Substitutions in a nanobody designed against a Leptospira phosphorylase

The target was a phosphorylase from Leptospira, possibly a single domain of it, and the binder was a 124-residue nanobody.

Target sequence: MLAFDPQLTLITGAFDGEIDLLRNHPKFPHVNPMGIGNLEQAIQTFAYLVKNPQIQQIVFLGSCGVYSWSEIKRNTIVSPNAVYSKELITALGLGKQLPMDPPFYLLQNDPMFADGICNAPSSITLQTMETPPDKIWQTFAFENLELFGLAKVADQFHIPVTAYLVVTNGVGPNGSFEWQTHWRESSNQLQNLFLL

Starting nanobody: QVQLVESGGGLVQAGGSLRLSCAASGRTDDIIIMGWFRQAPGKEREFVAAINVVVGITYYADSVKGRFTISRDNAKNTVYLQMNSLKPEDTAVYYCAARSLPTHIRLEEYYTYWGQGTQVTVSS

Co-folded model of the target and the binder:
Amino acid sequence: MLAFDPQLTLITGAFDGEIDLLRNHPKFPHVNPMGIGNLEQAIQTFAYLVKNPQIQQIVFLGSCGVYSWSEIKRNTIVSPNAVYSKELITALGLGKQLPMDPPFYLLQNDPMFADGICNAPSSITLQTMETPPDKIWQTFAFENLELFGLAKVADQFHIPVTAYLVVTNGVGPNGSFEWQTHWRESSNQLQNLFLL
Amino acid sequence: QVQLVESGGGLVQAGGSLRLSCAASGRTDDIIIMGWFRQAPGKEREFVAAINVVVGITYYADSVKGRFTISRDNAKNTVYLQMNSLKPEDTAVYYCAARSLPTHIRLEEYYTYWGQGTQVTVSS
């Protein structure tokens, strides 16, 4: 894993279960869930960084789904190198993508783990997708719900973000059931990497 | 159905610069990633740099960060590797490679198309 100074690093996730093993550990003074979804993650992380100007790095722990074209198996730990926020409804022509500037954020990925581009929409994609709906979607490997909001705030503070995600499911109609089945074990496995 | 042709290799003194080019031809519409690997004598082939040709995101091995820059010209289906501050340990055959999948960017076994390689020699 990438080296970081626990005194200067915020370790976060969407909800307590993604960081709860680290939260009670004396090595890690800055461990907080910052909320589910891009909006809540952005608001709570912004407030934390204002109150804690010593923070120089952010680590996000969580889970992701994989798009069928990515060739990544369940229970793989990944570290994305970039994050977009694209909705399937806009790819299907049922909504208009708002102009975003920038349209994506770079992440400081950990090269020990599989890389790829993460898509972080504001809603869980339930459509089975055999093929990508367009060329940009073909570049997406993982789906998460928080990383775009987190990365946007981190960019405002010029703070690098490293994300570690465990694949719990495929993106599609069974994704939430698969996530529910696997998330606790996967989260514990991921958090335990930091307790060695 | 994709052909990759490297050019720009050669002999250069340490501290010098070279610019490699890789032109893609054939059925290039499906290519998402183009990149460079290198193989020094007696060593395994290693990742150098890659670019997502759709969105322009770049990837670098730690050993070349700050010295090498990968870029693209999509109108020409060409990627470039600008190599600055060259060292004798950069001496290798440099291979262009391409793939249509968005993951495993740094792993050579996931690249479908390969060029024939171009020699770069850095003298001390």
């Amino acid at each position: 894993m990438l080296a970081f100074d626990p005194q200067l690093t915020l370790i976060t996730g969407a909800f307590d279960g993604e960081i709860d093993l680290l939260r009670n550990h004396p090595k890690f003074p800055h461990v907080n869930p910052m909320g589910i979804g891009n909006l809540e993650q952005a608001i709570q992380t912004f407030a934390y960084l204002v109150k804690n100007p010593q923070i120089q790095q952010i680590v996000f722990l969580g889970s992701c789904g994989v798009y069928s074209w990515s060739e990544i198996k369940r229970n793989t730990i990944v570290s994305p190198n970039a994050v977009y926020s694209k909705e399937l409804i806009t790819a299907l022509g049922l909504g208009k993508q708002l102009p975003m500037d920038p349209p994506f954020y770079l992440l400081q990925n950990d090269p020990m783990f599989a890389d790829g581009i993460c898509n972080a929409p504001s809603s869980i994609t339930l459509q089975t997708m055999e093929t990508p709906p367009d060329k940009i979607w073909q570049t997406f490997a993982f789906e998460n719900l928080e990383l775009f909001g987190l990365a946007k705030v981190a960019d405002q503070f010029h703070i690098p973000v490293t994300a570690y995600l465990v694949v719990t499911n495929g993106v599609g109609p069974n994704g939430s059931f698969e996530w529910q089945t696997h998330w606790r074990e996967s989260s514990n496995q991921l958090q335990n990497l930091f307790l060695l | 159905q994709v052909q990759l042709v490297e050019s720009g290799g050669g002999l250069v003194q340490a501290g010098g610069s070279l610019r490699l080019s890789c032109a893609a031809s054939g059925r290039t519409d499906d290519i998402i990633i183009m990149g460079w690997f290198r193989q020094a004598p007696g060593k395994e082939r290693e990742f150098v740099a890659a670019i997502n040709v759709v969105v322009g995101i770049t990837y670098y091995a730690d050993s070349v960060k700050g010295r090498f820059t990968i870029s693209r010209d999509n109108a020409k289906n060409t990627v470039y590797l600008q190599m600055n501050s060259l060292k004798p340990e950069d001496t290798a055959v440099y291979y262009c490679a391409a793939r249509s999948l968005p993951t495993h960017i740094r792993l050579e076994e996931y690249y479908t198309y390969w060029g024939q390689g171009t020699q770069v020699t850095v003298s001390s």

The site combined helices and loops. It included the target's Trp69 to Ile72, a stretch from Lys135 to Phe142, the polar Asn81, the acidic Asp115, and a hydrophobic group formed by Phe104, Leu106 and Ile117.

All structures and outcomes here were computed predictions, not measurements. Each variant was built on the best design so far, called the working design, and compared with it. Numbering runs sequentially along each chain and follows no antibody scheme.

1. Y110R replaced the nanobody's Tyr110, a CDR3 residue with no consistent contact with the target. The prediction was that binding went sharply up, and this variant became the working design. Arg110 only grazed the target's Ser70 and Glu71, while the nanobody's His104 gained a contact with Ala114 and a hydrogen bond from its backbone to Asp115. A positive charge near the acidic Glu71 may have helped the loop settle.

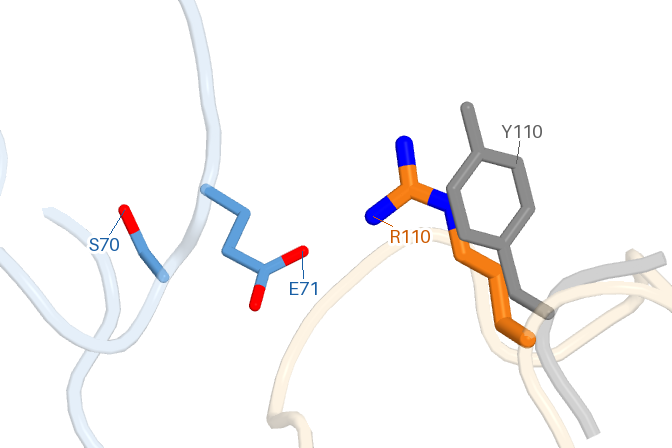
Y110R beside the target's Ser70 and Glu71, with the old side chain in gray, the new one in orange and target residues in blue. In every panel, a dashed line is a polar contact in that particular model; some don't hold up in repeat predictions, and the text doesn't count them.

2. I32V shortened Ile32 in CDR1, which rested against the target's Gln138 and Thr139. Predicted affinity was greatly reduced, and isoleucine stayed. Valine reached both residues, but the nanobody's Pro102 lost contact with the target's Ser70. Removing one carbon may have changed how the binder sat on the site.

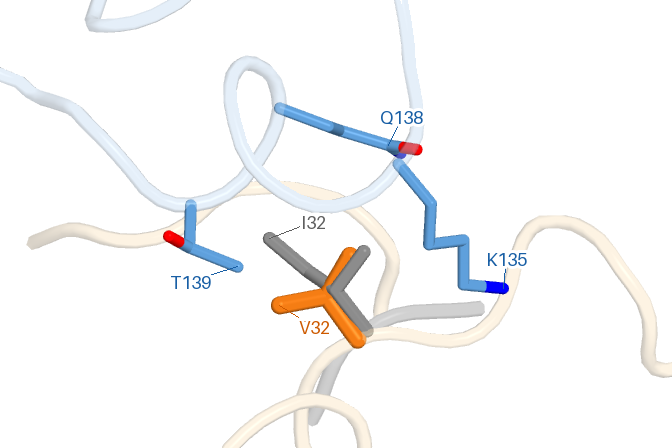
I32V with the target's Lys135, Gln138 and Thr139.

3. I57L moved the branch point of Ile57 in CDR2, which lay against the target's Phe104, Leu106 and Ile117. In the model, this variant performed worse than the working design and was dropped. Leucine kept Phe104 and Ile117 but lost Leu106, suggesting that shape mattered in this patch as well as hydrophobicity.

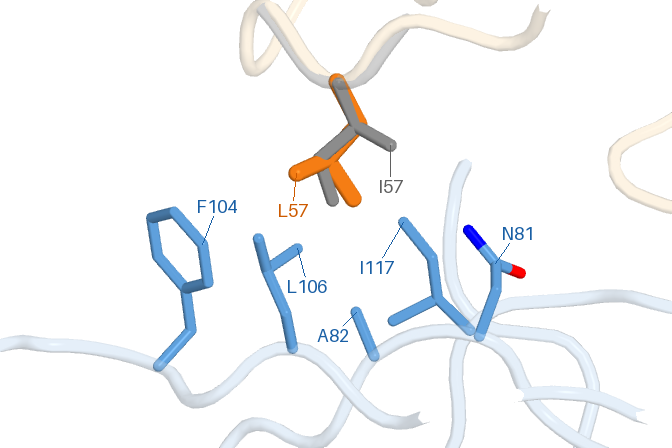
I57L among the target's Asn81, Ala82, Phe104, Leu106 and Ile117.

4. I105P changed Ile105 in CDR3, which touched the target's Asp115 and hydrogen-bonded to it through the backbone. With proline in place, the target was predicted to be engaged far less well, so isoleucine remained. Proline still touched Asp115 but lacks the amide hydrogen needed for that bond. The loss probably outweighed new contacts from the nanobody's Thr103 to Ala141 and His104 to Asp115.

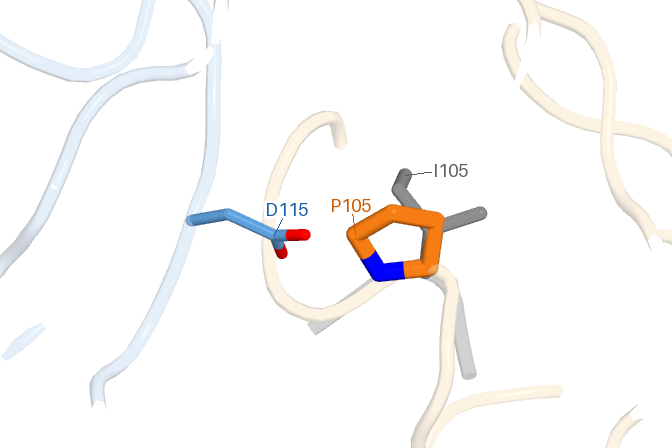
I105P next to the target's Asp115.

5. S100I enlarged Ser100 in CDR3, whose backbone hydrogen-bonded to the target's Gln138. Computed binding fell, and the substitution was discarded. Isoleucine merely brushed Gln138, and the nanobody's Ile32, Pro102 and His104 lost contact with Thr139, Ser70 and Ala114, respectively. The bulky, branched side chain may have shifted the loops.

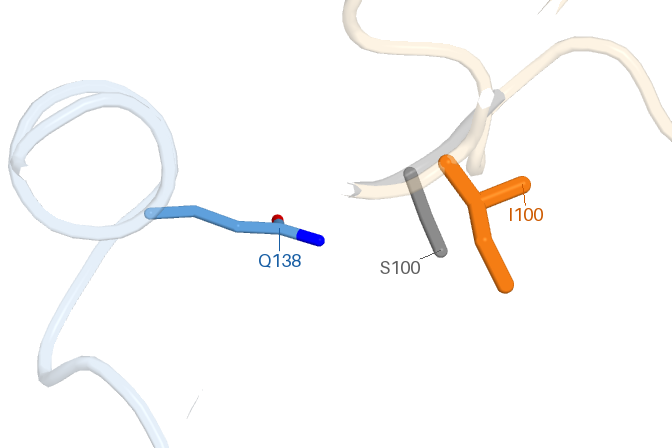
S100I near the target's Gln138.

6. P102T replaced Pro102 in CDR3, which nestled against the target's Trp69, Ser70 and Thr139. Relative to the working design, modelled binding deteriorated badly, and proline was kept. Threonine touched Thr139 and hydrogen-bonded to its backbone but let go of Trp69 and Ser70, while the nanobody's Ile32 and Asn52 lost Thr139. The new bond apparently could not replace the fit of the ring.

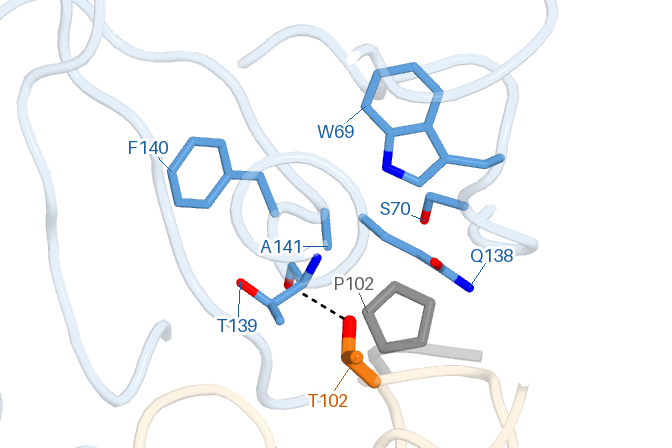
P102T with the target's Trp69, Ser70 and Gln138 to Ala141.

7. D30E lengthened Asp30 in CDR1, whose backbone hydrogen-bonded to the target's Gln138. The predicted call was that binding went down, so aspartate stayed. Glutamate made only glancing contact with Lys135 and Gln138, and the bond was gone. Since the charge was the same, local geometry was the likelier cause.

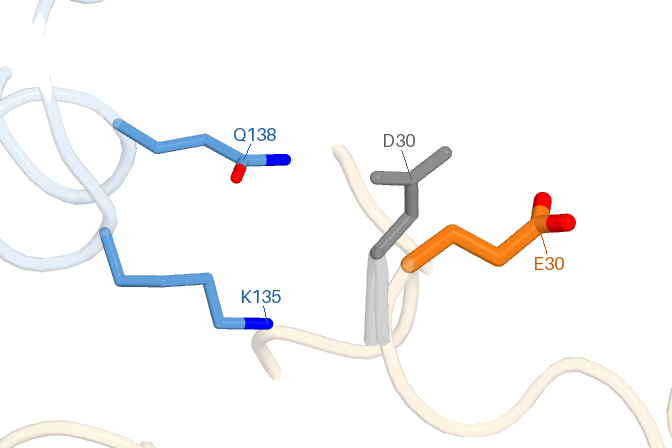
D30E beside the target's Lys135 and Gln138.

8. H104G removed the side chain of His104 in CDR3, which touched the target's Ile72 and Ala114 and bonded to Asp115 through its backbone. Predicted affinity was essentially unchanged, and the working design kept histidine. Glycine preserved the Asp115 bond, while the nanobody's Pro102 reached Phe140 and its Arg110 hydrogen-bonded to the backbone of Glu71. Those gains may have offset the missing ring.

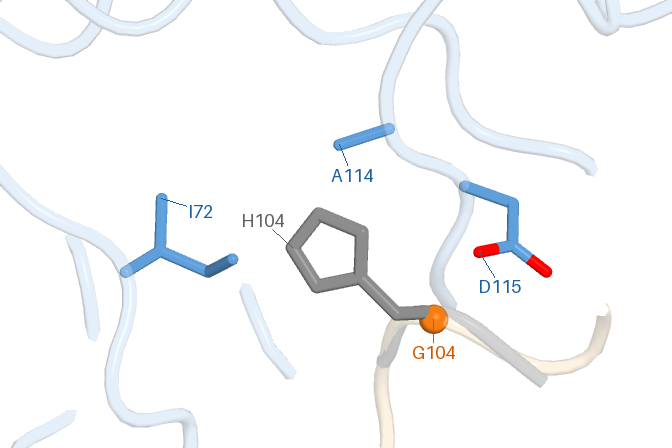
H104G with the target's Ile72, Ala114 and Asp115.

9. I32L exchanged Ile32, the CDR1 contact for the target's Gln138 and Thr139, for its isomer. The variant was predicted to perform on par with the working design and was not adopted. Leucine held both contacts, although the nanobody's Asn52 lost Thr139. Taken with valine, this suggested that size mattered more here than branching.

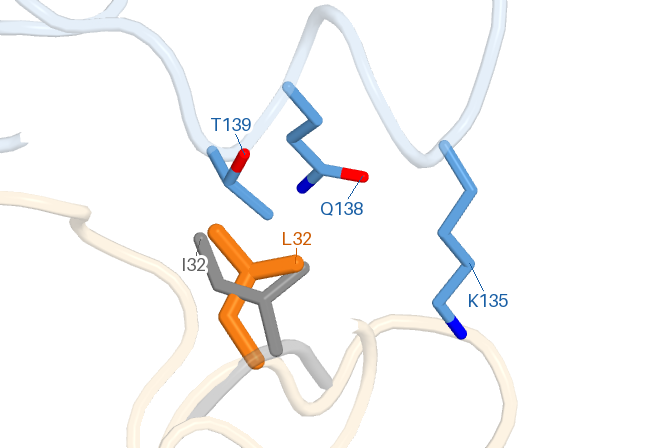
I32L against the target's Lys135, Gln138 and Thr139.

10. Y59H altered Tyr59 in CDR2, which leaned on the target's Asn81 and hydrogen-bonded to it. With histidine in place, the modelled nanobody engaged the target less well, and tyrosine was retained. Histidine kept both interactions, but the nanobody's Ile105 no longer lay against Asp115. The larger ring may have supported that neighboring part of the interface.

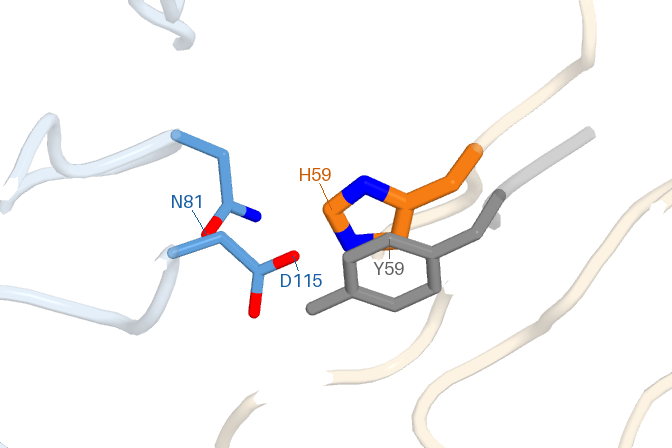
Y59H near the target's Asn81 and Asp115.

11. P102Q put glutamine in place of CDR3's Pro102, which touched the target's Trp69, Ser70 and Thr139. Predicted binding fell steeply, and the variant was dropped. Glutamine kept Thr139 and hydrogen-bonded to the backbones of Gln138 and Phe140, but lost Trp69 and Ser70; the nanobody's Asn52 also lost Thr139. As with threonine, added polar bonds seemed a poor trade for proline's shape and rigidity.

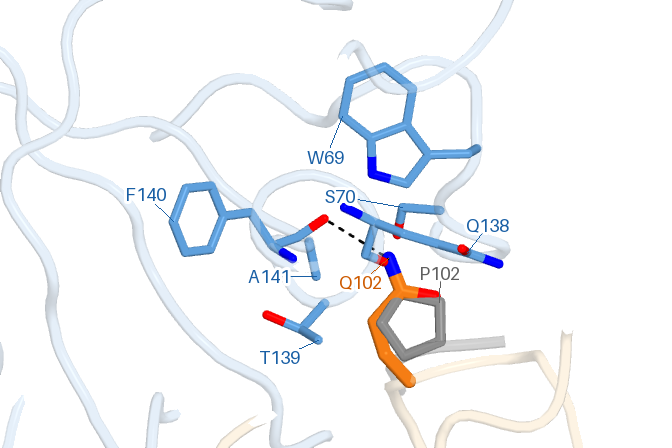
P102Q with the target's Trp69, Ser70 and Gln138 to Ala141.

12. R110P replaced Arg110 in CDR3, which lightly touched the target's Ser70 and Glu71. Relative to the working design, expected binding deteriorated severely, so arginine stayed. The variant could not be placed reliably on the target, leaving no contacts to interpret. Proline removed the charge and restricted the backbone, and either could have contributed.

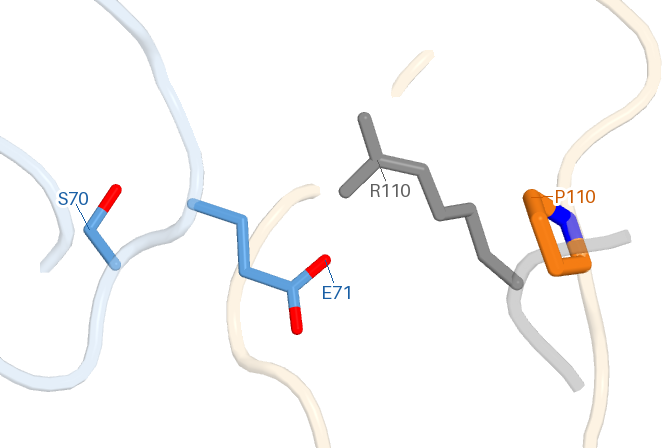
R110P beside the target's Ser70 and Glu71.

13. I31W introduced tryptophan at Ile31 in CDR1, whose backbone hydrogen-bonded to the target's Lys135. The prediction had binding going down, and the substitution was left behind. Tryptophan only skimmed Lys135, without the bond. Making room for the large ring may have moved the backbone.

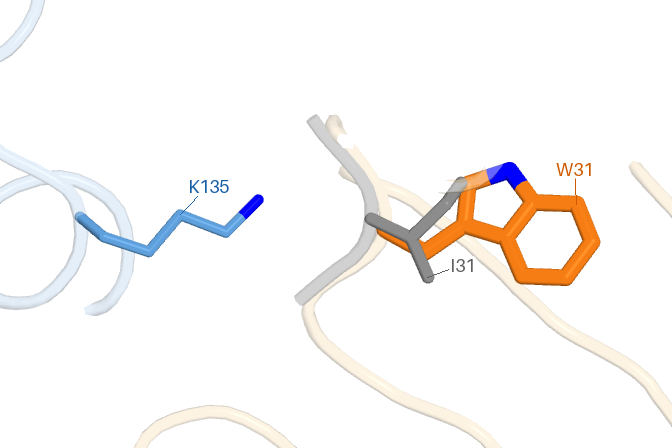
I31W next to the target's Lys135.

14. V55Y enlarged Val55 in CDR2, which sat against the target's Tyr84. Computed affinity was greatly reduced, and valine remained. No dependable binding arrangement emerged, so crowding by the much larger tyrosine was only a plausible explanation.

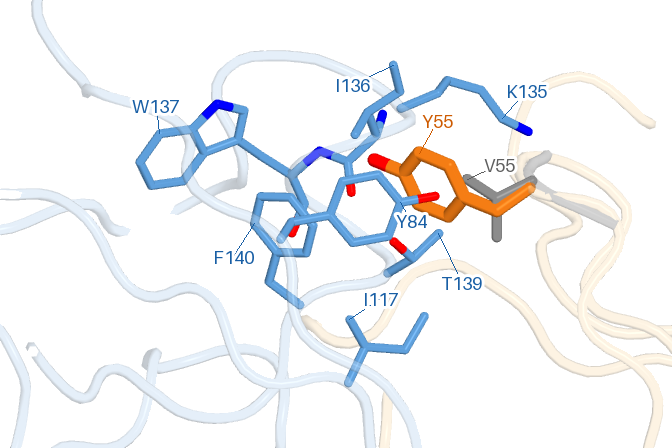
V55Y laid onto the earlier design's pose, with target residues including Tyr84, Ile117, Ile136 and Trp137.

15. I57Q made a polar residue of CDR2's Ile57, which touched the target's Phe104, Leu106 and Ile117. In the prediction, this variant performed far worse than the working design and was discarded. Its position on the target was uncertain. An amide would probably be costly to bury in this hydrophobic patch, where even leucine had fallen short.

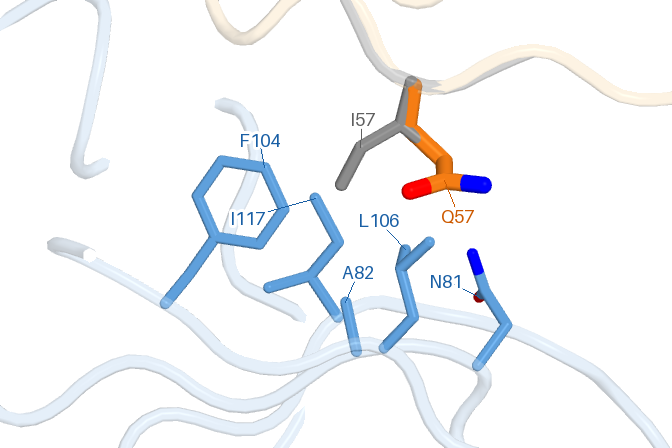
I57Q laid onto the earlier design's pose, with the target's Asn81, Ala82, Phe104, Leu106 and Ile117.

16. T103A trimmed Thr103 in CDR3, which touched the target's Ile72 and Phe142 and hydrogen-bonded to the backbone of Ser70. With alanine in place, the target was predicted to be engaged better, and T103A joined the working design. Alanine kept Ile72 and Phe142, and the nanobody's Arg110 took over the bond to Ser70. Its Pro102 also reached Phe140, and its His104 gained a backbone-to-backbone bond with Asp115. The smaller residue may have let the loop sit closer.

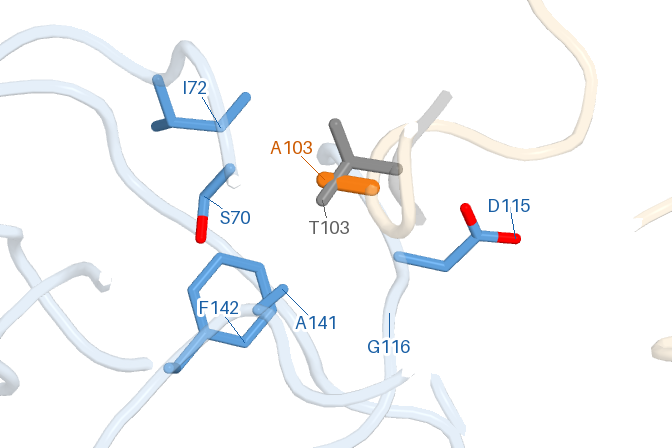
T103A among target residues including Ser70, Ile72, Asp115 and Phe142.

17. I32V shortened CDR1's Ile32 again, now alongside Ala103, with isoleucine still resting on the target's Gln138 and Thr139. Modelled binding fell, and the working design stood. Valine kept both contacts, but the backbone of the nanobody's Ser100 lost its bond to Gln138. Once more, the shorter side chain seemed to unsettle CDR3.

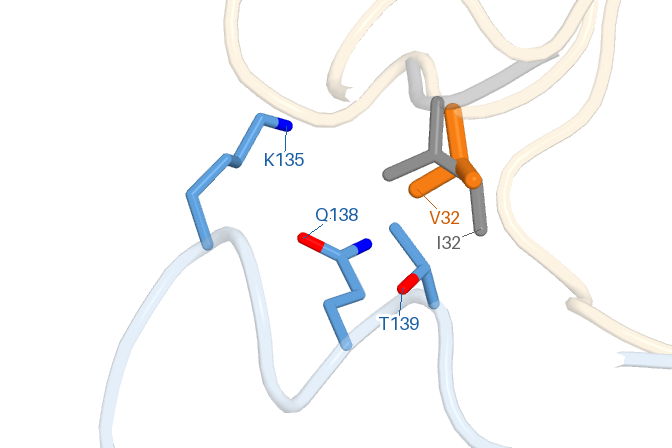
I32V beside the target's Lys135, Gln138 and Thr139.

18. R99T replaced Arg99 in CDR3, which had no lasting contact with the target. Relative to the working design, predicted binding improved, and the substitution was kept. Threonine made no steady contact either. The nanobody's Arg106 gained a contact with Pro111, while its Ile31 and Ser100 lost their backbone bonds to the target and its Ile105 stopped resting on Asp115. These contacts did not explain the gain, though an indirect effect on loop shape was possible.

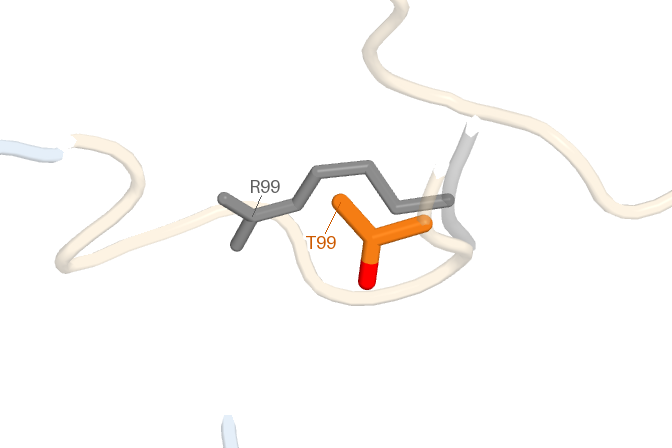
R99T, with no target residue close enough to be drawn.

The best design carried Y110R, T103A and R99T. It was predicted to bind far better than the starting nanobody, with a confidently modelled interface.

Final nanobody: QVQLVESGGGLVQAGGSLRLSCAASGRTDDIIIMGWFRQAPGKEREFVAAINVVVGITYYADSVKGRFTISRDNAKNTVYLQMNSLKPEDTAVYYCAATSLPAHIRLEERYTYWGQGTQVTVSS

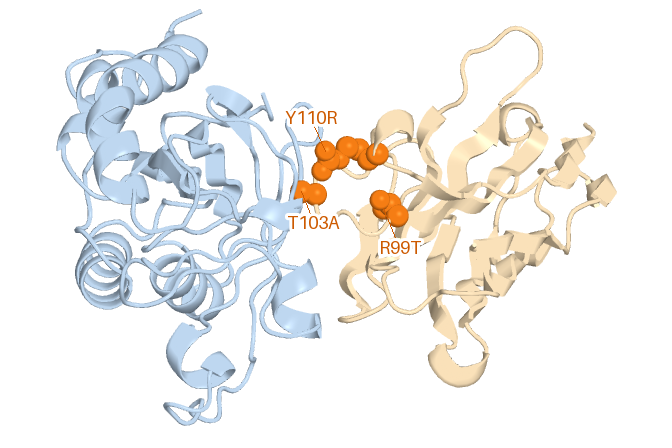
The whole final complex, with the target in pale blue, the nanobody in pale orange and the side chains that differ from the start as orange spheres.

The predictions favored a binder whose CDR3 carried much of the interface. Proline at 102 bridged the target's Trp69, Ser70 and Thr139, and a small alanine at 103 sat against Ile72. The backbone at 104 and 105 hydrogen-bonded to the target's Asp115, which also formed a salt bridge with the binder's Arg106, a residue never varied. Arginine was preferred at 110, near the target's Ser70 and Glu71, and threonine over arginine at 99. The side chain at 104 appeared dispensable.

In the binder's other loops, the predictions favored isoleucine at 57 for the hydrophobic patch, tyrosine at 59 against the target's Asn81, and isoleucine or leucine at 32 against Gln138 and Thr139. They argued against larger side chains at binder positions 30, 31, 55 and 100, valine at 32, proline at 105 or 110, and polar replacements at 57 or 102, even when, as at 102, these added hydrogen bonds.